An antibody against this DUF86 domain-containing protein from Cyanophyceae faces a mixed surface: a largely helical site where hydrophobic side chains lie among charged ones. Covering hydrophobic groups is generally favourable, but taking water away from a charge is costly unless a suitable partner replaces it.

Target sequence: MERDKAFILDALIFAERILEFTAEMDEKMFANDLKTQAAVLYEISVLGEAMRRISPEFQKQHSEIPYRKIIGMRNKLVHNYDGINIKLVWSVIQTNIPELIDQFKTIVSLQKP

Starting antibody Fv: VH: QVQLQESGPGLVKPSETLSLTCTVSGFSVSSYNLHWVRQAPGKGLEWLGVIKLNGTTYYNTPFTSRLTISVDTSKNQFSLKLSSVTAADTAVYYCARESYGNGWHWGQGTLVTVSS VL: EIVLTQSPDFQSVTPKEKVTITCRASQSVSDLLHWYQQKPDQSPKLLIKHISKLLSGIPSRFSGSGSGTDFTLTINSLEAEDAATYYCQQDLIYPWTFGQGTKLEIK

Here is the predicted structure of the unmutated complex.
Amino acid sequence: MERDKAFILDALIFAERILEFTAEMDEKMFANDLKTQAAVLYEISVLGEAMRRISPEFQKQHSEIPYRKIIGMRNKLVHNYDGINIKLVWSVIQTNIPELIDQFKTIVSLQKP
Amino acid sequence: QVQLQESGPGLVKPSETLSLTCTVSGFSVSSYNLHWVRQAPGKGLEWLGVIKLNGTTYYNTPFTSRLTISVDTSKNQFSLKLSSVTAADTAVYYCARESYGNGWHWGQGTLVTVSS
Amino acid sequence: EIVLTQSPDFQSVTPKEKVTITCRASQSVSDLLHWYQQKPDQSPKLLIKHISKLLSGIPSRFSGSGSGTDFTLTINSLEAEDAATYYCQQDLIYPWTFGQGTKLEIK
């Protein structure tokens, strides 16, 4: 349980970095910024690793989090032949990441007393 | 260009309901977490509450029985209602959109005075 | 509720001096501690997020440090335009809270 809280906090920080890296950008700017694309995909990967390390018991208690989708997300966003799926990554940044941040903060907020 | 503008009566009588509207442009109220913050004259910032993009609300503890935050998507507005006001509720009220990376976008603030 | 306690409440400072403002949290806020500047009759302005990350356009004389429960805002070589009230703020646990503020004045 205490380790699971630490993984949620790590995941929260990684998710906020994704939004920070893409602040002041639109989709066209993101599509032309290979460094930012790489940074976002790295954070998605470490976000997935944090989710993978959460215990089954904690996952049952907080089943609103789509653990399997997050763990596999980096592979879904990158194609070996075509590189990065820019439209899909941008959609994830604009909708899924903010929702995850809210969910992680809500989970931490409910931990007391 | 993202903009937020508070509006409402500048004077409210004790025991009545303080009602403010935040009109926004450059974004949809349904796509962001939206906050109210106030500042009594000469005092610090006090977070009042948030309405999240999914419609869930959280209010600061002293206000849970008196505060309502709501969204009107058809007008692209969100609002604050604070019931049973006293002189202690005199403050500058700010609406704000939660932003990640570059800080929040704040309205200019509107002074509300609670007086007979 | 997480209480953020700033020190000092007020400081009168000579230009070019180094200023240090502290913020102590009643429990850990992880990295989710931010610093705001508010000048008279203006909305608050974010200076630093996540303890130490300066926002674009913020002068490099501002810096932040700390971890967990103890945090510091530093202004190296104070400028006259830095006269303002400074707040720490946490957004990890609801209700979100601000410190009580530190007012800086120029001598």

All structures and binding outcomes here are computational estimates, not measurements. HC and LC mark the binder's heavy and light chains, each numbered sequentially rather than by an antibody scheme. Each variant is made from, and compared with, the best design so far, called the reference.

## Variant 1: LC L32Y

How does LC L32Y affect recognition of the target?

Prediction: Recognition improves. The starting design, with leucine at this CDR-L1 position, has no reliable binding pose. LC Tyr32 rests against target Leu12, Glu16 and Lys105 and hydrogen-bonds to Glu16. A ring bearing a hydroxyl plausibly suits this partly greasy, partly charged patch. The variant becomes the reference.

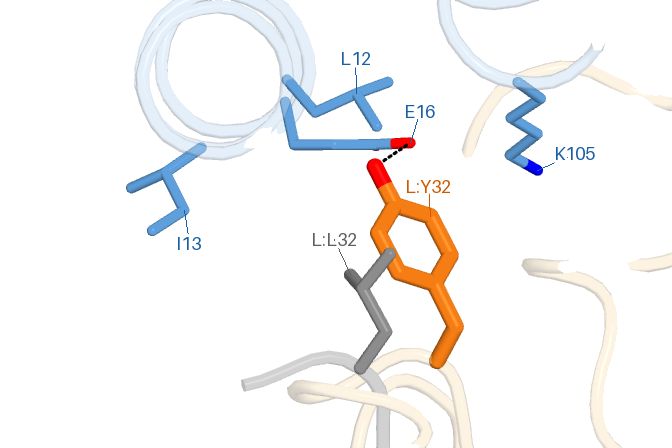
LC L32Y near target Leu12, Ile13, Glu16 and Lys105, with the old side chain gray, the new one orange and target residues blue. Throughout, dashed lines are the polar contacts of just the one model drawn; the description keeps to bonds found in a majority of the models.

## Variant 2: HC N33I

What binding outcome is expected for HC N33I?

Prediction: Likely much impaired relative to the reference. HC Asn33, in CDR-H1, hydrogen-bonds to target Asp102. Isoleucine's side chain cannot, which may explain why the variant has no dependable pose.

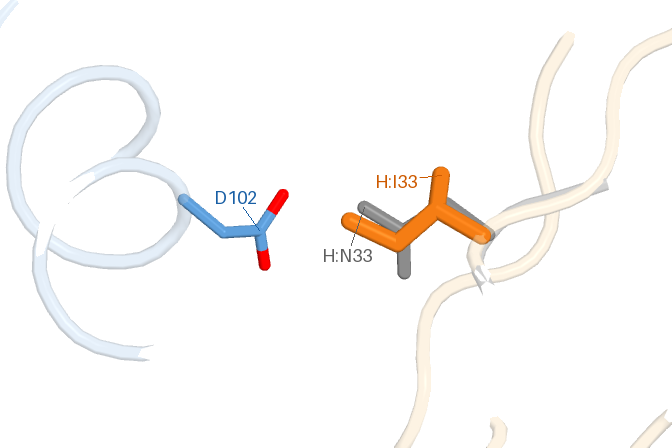
HC N33I overlaid on the reference pose, beside target Asp102.

## Variant 3: LC W96D

Is LC W96D worth pursuing for binding?

Prediction: No, it is expected to bind far worse. LC Trp96 in CDR-L3 only grazes target Lys105, yet aspartate leaves no convincing pose. So slight a contact does not explain the loss; the large ring may instead support the antibody's own loops.

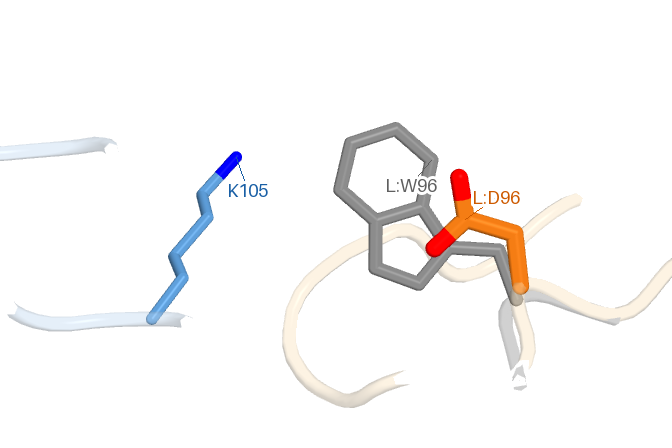
LC W96D overlaid on the reference pose, beside target Lys105.

## Variant 4: LC Y32H

What does LC Y32H do to recognition?

Prediction: Recognition looks essentially the same. Histidine gives up target Lys105 but keeps the packing against Leu12 and Glu16 and the hydrogen bond to Glu16, apparently enough here. Elsewhere, HC Tyr100 trades target Pro98 for Glu16, and HC Tyr58 leaves target Thr106. The reference keeps tyrosine.

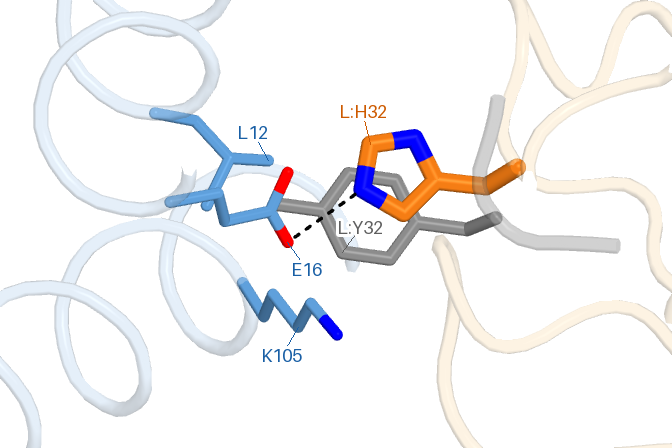
LC Y32H with target Leu12, Glu16 and Lys105.

## Variant 5: LC Y32V and W96Y

How should LC Y32V with LC W96Y compare with the reference?

Prediction: Binding is likely much impaired. No trustworthy pose emerges. Valine cannot make tyrosine's hydrogen bond to target Glu16, and the second edit shrinks the ring beside target Lys105. Either edit, or both, could be responsible.

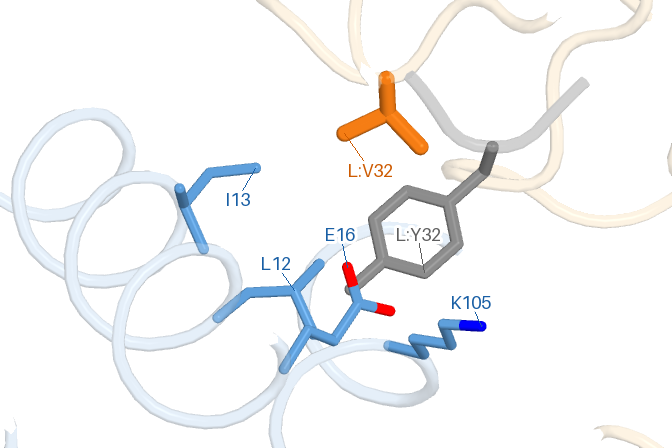
LC Y32V with target Leu12, Ile13, Glu16 and Lys105.

## Variant 6: LC D31R and Y32N

Is the pairing of LC D31R and LC Y32N worth pursuing?

Prediction: Yes, it is modelled to bind better. In CDR-L1, LC Asp31 has no consistent target contact, whereas arginine lies against target Ile13 and forms a salt bridge with Glu20, despite the like charge of target Arg17 nearby. LC Asn32 keeps the hydrogen bond to target Glu16 but loses tyrosine's packing. LC Lys53 also loses its salt bridge to target Glu20, and HC Tyr58 its contact with target Thr106.

Swapping a negative charge for a positive one near two glutamates plausibly helps, but this variant alone cannot separate the edits. Both pass into the new reference.

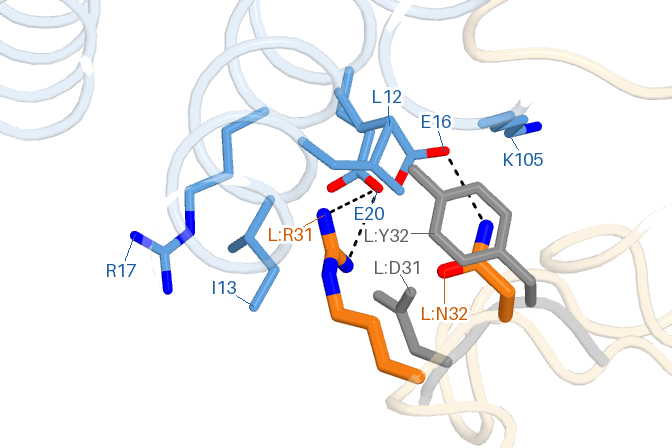
LC D31R and Y32N with target Leu12, Ile13, Glu16, Arg17, Glu20 and Lys105.

## Variant 7: HC L53Q

How does recognition respond to HC L53Q?

Prediction: It looks essentially unchanged. HC Leu53 in CDR-H2 just brushes target Asp102, and glutamine finds no lasting partner, suggesting that neither contributes much. The edit is not kept.

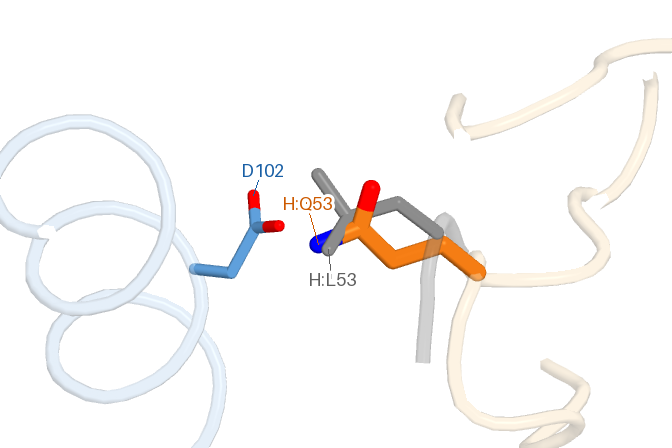
HC L53Q with target Asp102.

## Variant 8: LC L92M

What is the expected outcome of LC L92M?

Prediction: Binding is likely far weaker than the reference's. LC Leu92 in CDR-L3 nestles against target Leu9 and Val108, while methionine meets Leu12 and Val108. Next door, LC Ile93 loses target Val108, and LC Tyr94 loses its backbone hydrogen bond to target Ser109. The longer, more flexible side chain may unsettle the loop, outweighing any relief as HC Glu98 parts from the similarly charged target Asp102.

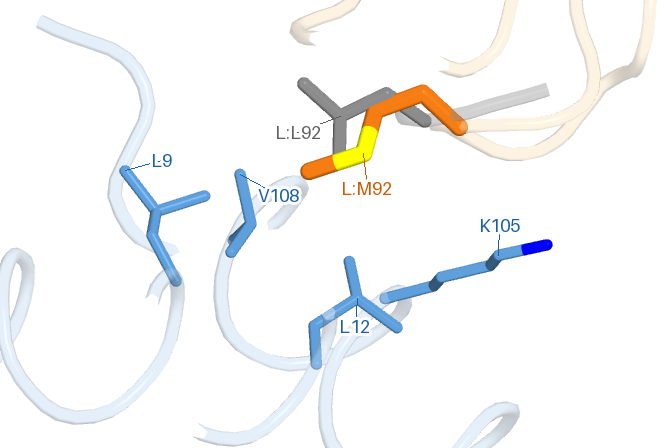
LC L92M with target Leu9, Leu12, Lys105 and Val108.

## Variant 9: LC L92Q

Does LC L92Q merit pursuing for binding?

Prediction: No, computed binding is far worse. Where leucine covers target Leu9 and Val108, glutamine yields no reliable pose. Its polar amide is probably a poor match for those hydrocarbon side chains.

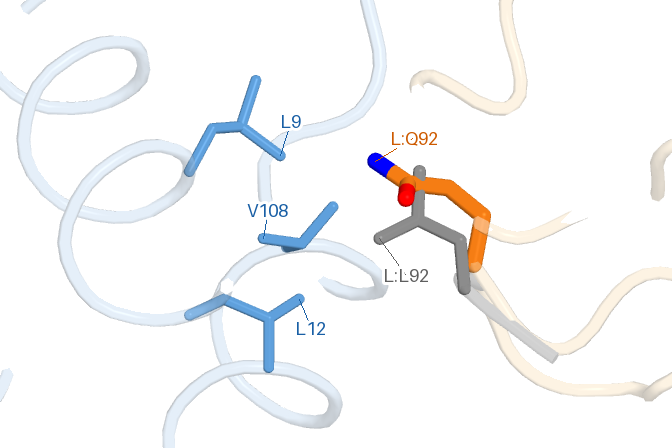
LC L92Q overlaid on the reference pose, with target Leu9, Leu12 and Val108.

## Variant 10: LC K53Y

What effect does LC K53Y have on recognition?

Prediction: Recognition stays about the same. In this reference, LC Lys53 of CDR-L2 only skims target Glu20. Tyrosine skims Glu20, Ala23 and Glu24, seemingly too lightly to matter. Lysine stays.

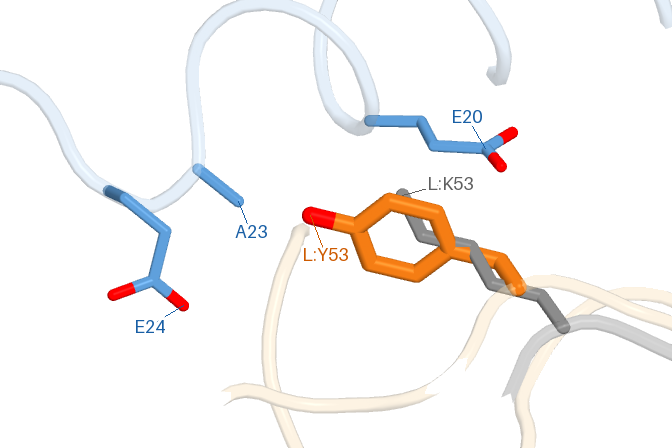
LC K53Y with target Glu20, Ala23 and Glu24.

## Variant 11: LC L92Y

How is LC L92Y expected to fare against the reference?

Prediction: Binding is likely much impaired. Leucine's fit against target Leu9 and Val108 gives way to an uncertain pose, perhaps because the ring is too bulky. Together with methionine and glutamine, this suggests that shape matters here as well as hydrophobicity. Leucine stays.

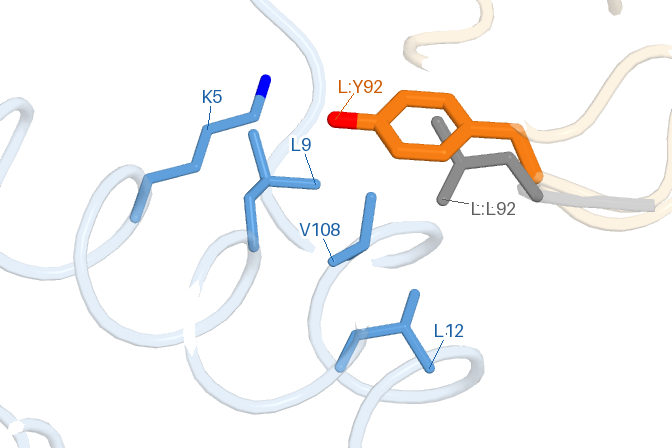
LC L92Y overlaid on the reference pose, with target Lys5, Leu9, Leu12 and Val108.

## Variant 12: LC R31Y

Is LC R31Y worth taking forward?

Prediction: Not for binding, which is expected to be about the same. Tyrosine retains the contact with target Ile13 and drops both the Glu20 salt bridge and the like-charge encounter with Arg17. LC His50 gains contact with target Glu20. These changes may roughly cancel, and arginine stays.

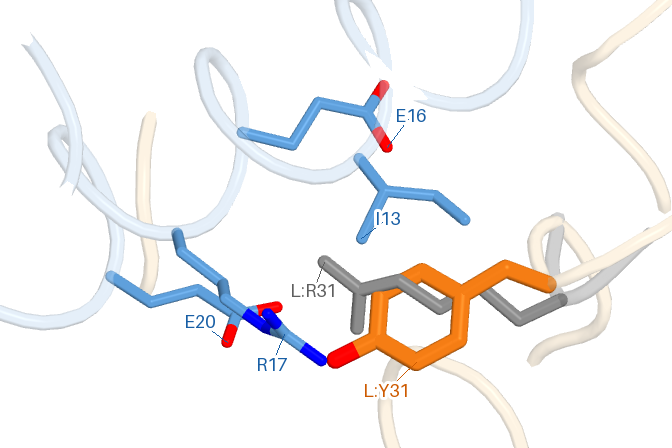
LC R31Y with target Ile13, Glu16, Arg17 and Glu20.

## Variant 13: LC I93H

How does LC I93H influence recognition?

Prediction: Recognition looks much as before. LC Ile93 in CDR-L3 leans on target Val108 and Ser109. Histidine keeps only Val108, while HC Asn102 picks up target Ala23. The reference is unchanged.

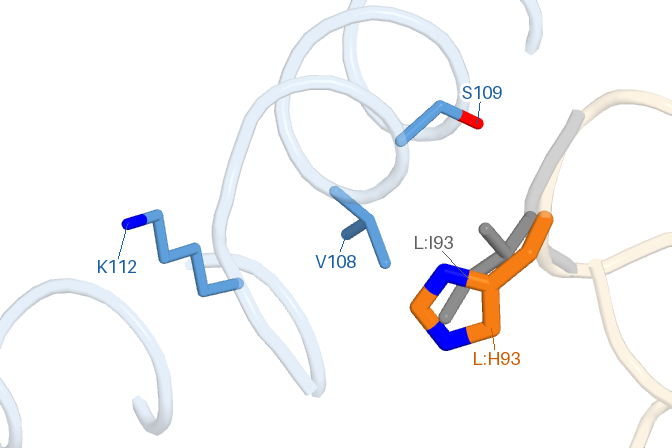
LC I93H with target Val108, Ser109 and Lys112.

## Variant 14: LC I93T

What binding outcome should LC I93T give?

Prediction: Likely comparable to the reference. Threonine keeps target Ser109 and loses Val108, and LC His50 gains target Glu20. Neither of isoleucine's two contacts therefore seems essential by itself. The edit is not carried forward.

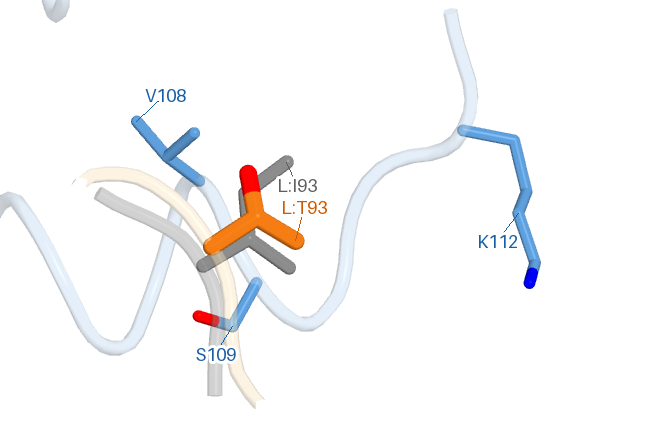
LC I93T with target Val108, Ser109 and Lys112.

## Variant 15: LC R31K

Is there a case for pursuing LC R31K?

Prediction: Not for binding; it is modelled as essentially unchanged. Lysine keeps the charge and the contact with target Ile13, but neither bridges to Glu20 nor crowds Arg17. LC His50 again meets target Glu20. Packing against Ile13, shared by arginine, tyrosine and lysine, may suffice in this pose. Arginine stays.

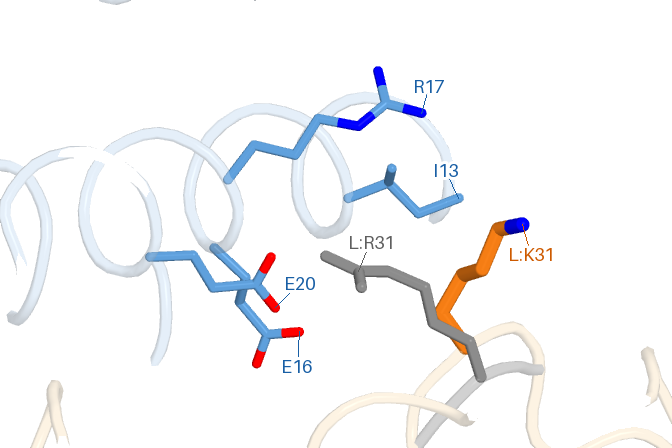
LC R31K with target Ile13, Glu16, Arg17 and Glu20.

## Variant 16: LC N32Y

What happens to recognition with LC N32Y?

Prediction: Recognition improves. Tyrosine preserves asparagine's hydrogen bond to target Glu16 and adds packing against Leu12, Glu16 and Lys105. The antibody also shifts, engaging more of CDR-H3: HC Arg97 forms a salt bridge and HC Ser99 a hydrogen bond with target Glu24, and HC Tyr100 reaches target Glu20.

Meanwhile, target Asp102 loses its hydrogen bond from HC Asn33, its packing with HC Lys52 and its like-charge neighbour HC Glu98. Both the ring's packing and the new pose may contribute to the gain. This variant becomes the reference.

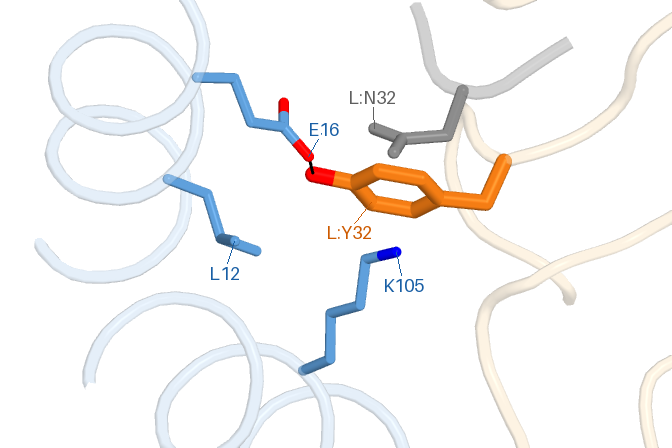
LC N32Y with target Leu12, Glu16 and Lys105.

## Variant 17: LC R31Y beside Tyr32

What outcome is expected for LC R31Y now that the reference carries LC Tyr32?

Prediction: Binding is likely much impaired. Here LC Arg31 forms a salt bridge with target Glu16, whereas tyrosine simply lies against Ile13 and Glu16. The pose moves: HC Arg97 and Ser99 lose target Glu24, and HC Tyr100 trades target Glu20 for Pro98. HC Asn33 regains its hydrogen bond to target Asp102 and LC His50 meets target Glu16, apparently without compensating.

An edit that is neutral beside LC Asn32 is thus costly beside LC Tyr32, perhaps because arginine now helps hold the pose that reaches Glu24. The reference stands.

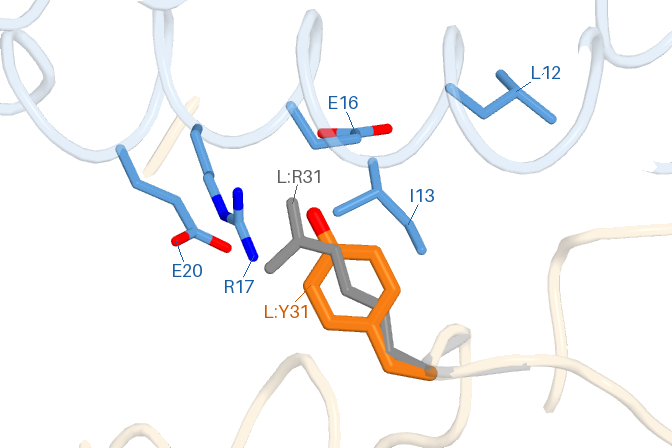
LC R31Y, with the reference binder overlaid on the variant's pose, near target Leu12, Ile13, Glu16, Arg17 and Glu20.

## The resulting design

The best design overall is variant 16, which carries LC D31R and LC L32Y relative to the start. It is predicted to bind far better than the start, with a confidently modelled interface.

Final sequence: VH: QVQLQESGPGLVKPSETLSLTCTVSGFSVSSYNLHWVRQAPGKGLEWLGVIKLNGTTYYNTPFTSRLTISVDTSKNQFSLKLSSVTAADTAVYYCARESYGNGWHWGQGTLVTVSS VL: EIVLTQSPDFQSVTPKEKVTITCRASQSVSRYLHWYQQKPDQSPKLLIKHISKLLSGIPSRFSGSGSGTDFTLTINSLEAEDAATYYCQQDLIYPWTFGQGTKLEIK

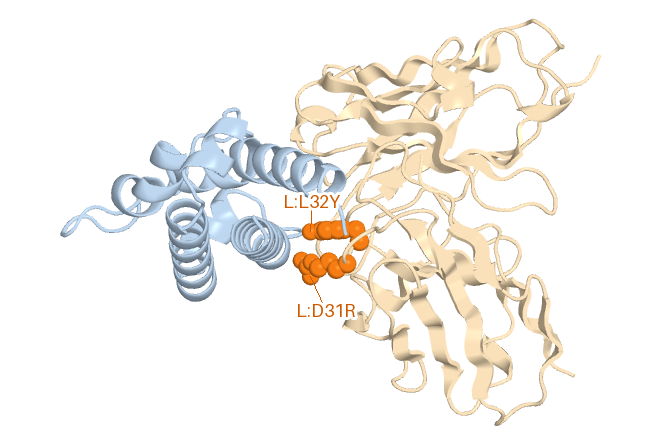
The whole final complex, with the target pale blue, the binder pale orange and the side chains that differ from the start as orange spheres.

## What this target wants

The predictions favour positive charges and hydrogen-bond donors facing the target's acidic residues. In the final model, salt bridges join LC Arg31 to target Glu16, LC Lys49 and Lys53 to target Glu20, HC Arg97 to target Glu24, and HC Lys52 to target Asp102. HC Ser99 and His105 also hydrogen-bond to target Glu24, while LC Asp91 answers the positive charge of target Lys105. Most of these roles, like the broad packing of HC Tyr100 across target Glu16, Leu19, Glu20 and Ile101, rest on the modelled structure alone.

The variants point most clearly to three positions. LC 32 favours a hydrogen-bond donor for target Glu16, preferably a ring that also covers Leu12. LC 31 favours arginine when tyrosine sits beside it. LC 92 favours leucine, which finally rests against target Lys105, Val108 and Ser109.

The predictions argue against methionine, glutamine or tyrosine at LC 92, isoleucine at HC 33, aspartate at LC 96, and LC Y32V combined with W96Y. HC 53, LC 53 and LC 93 tolerate the edits tried, but LC 31 shows that tolerance in one pose may not carry over to another.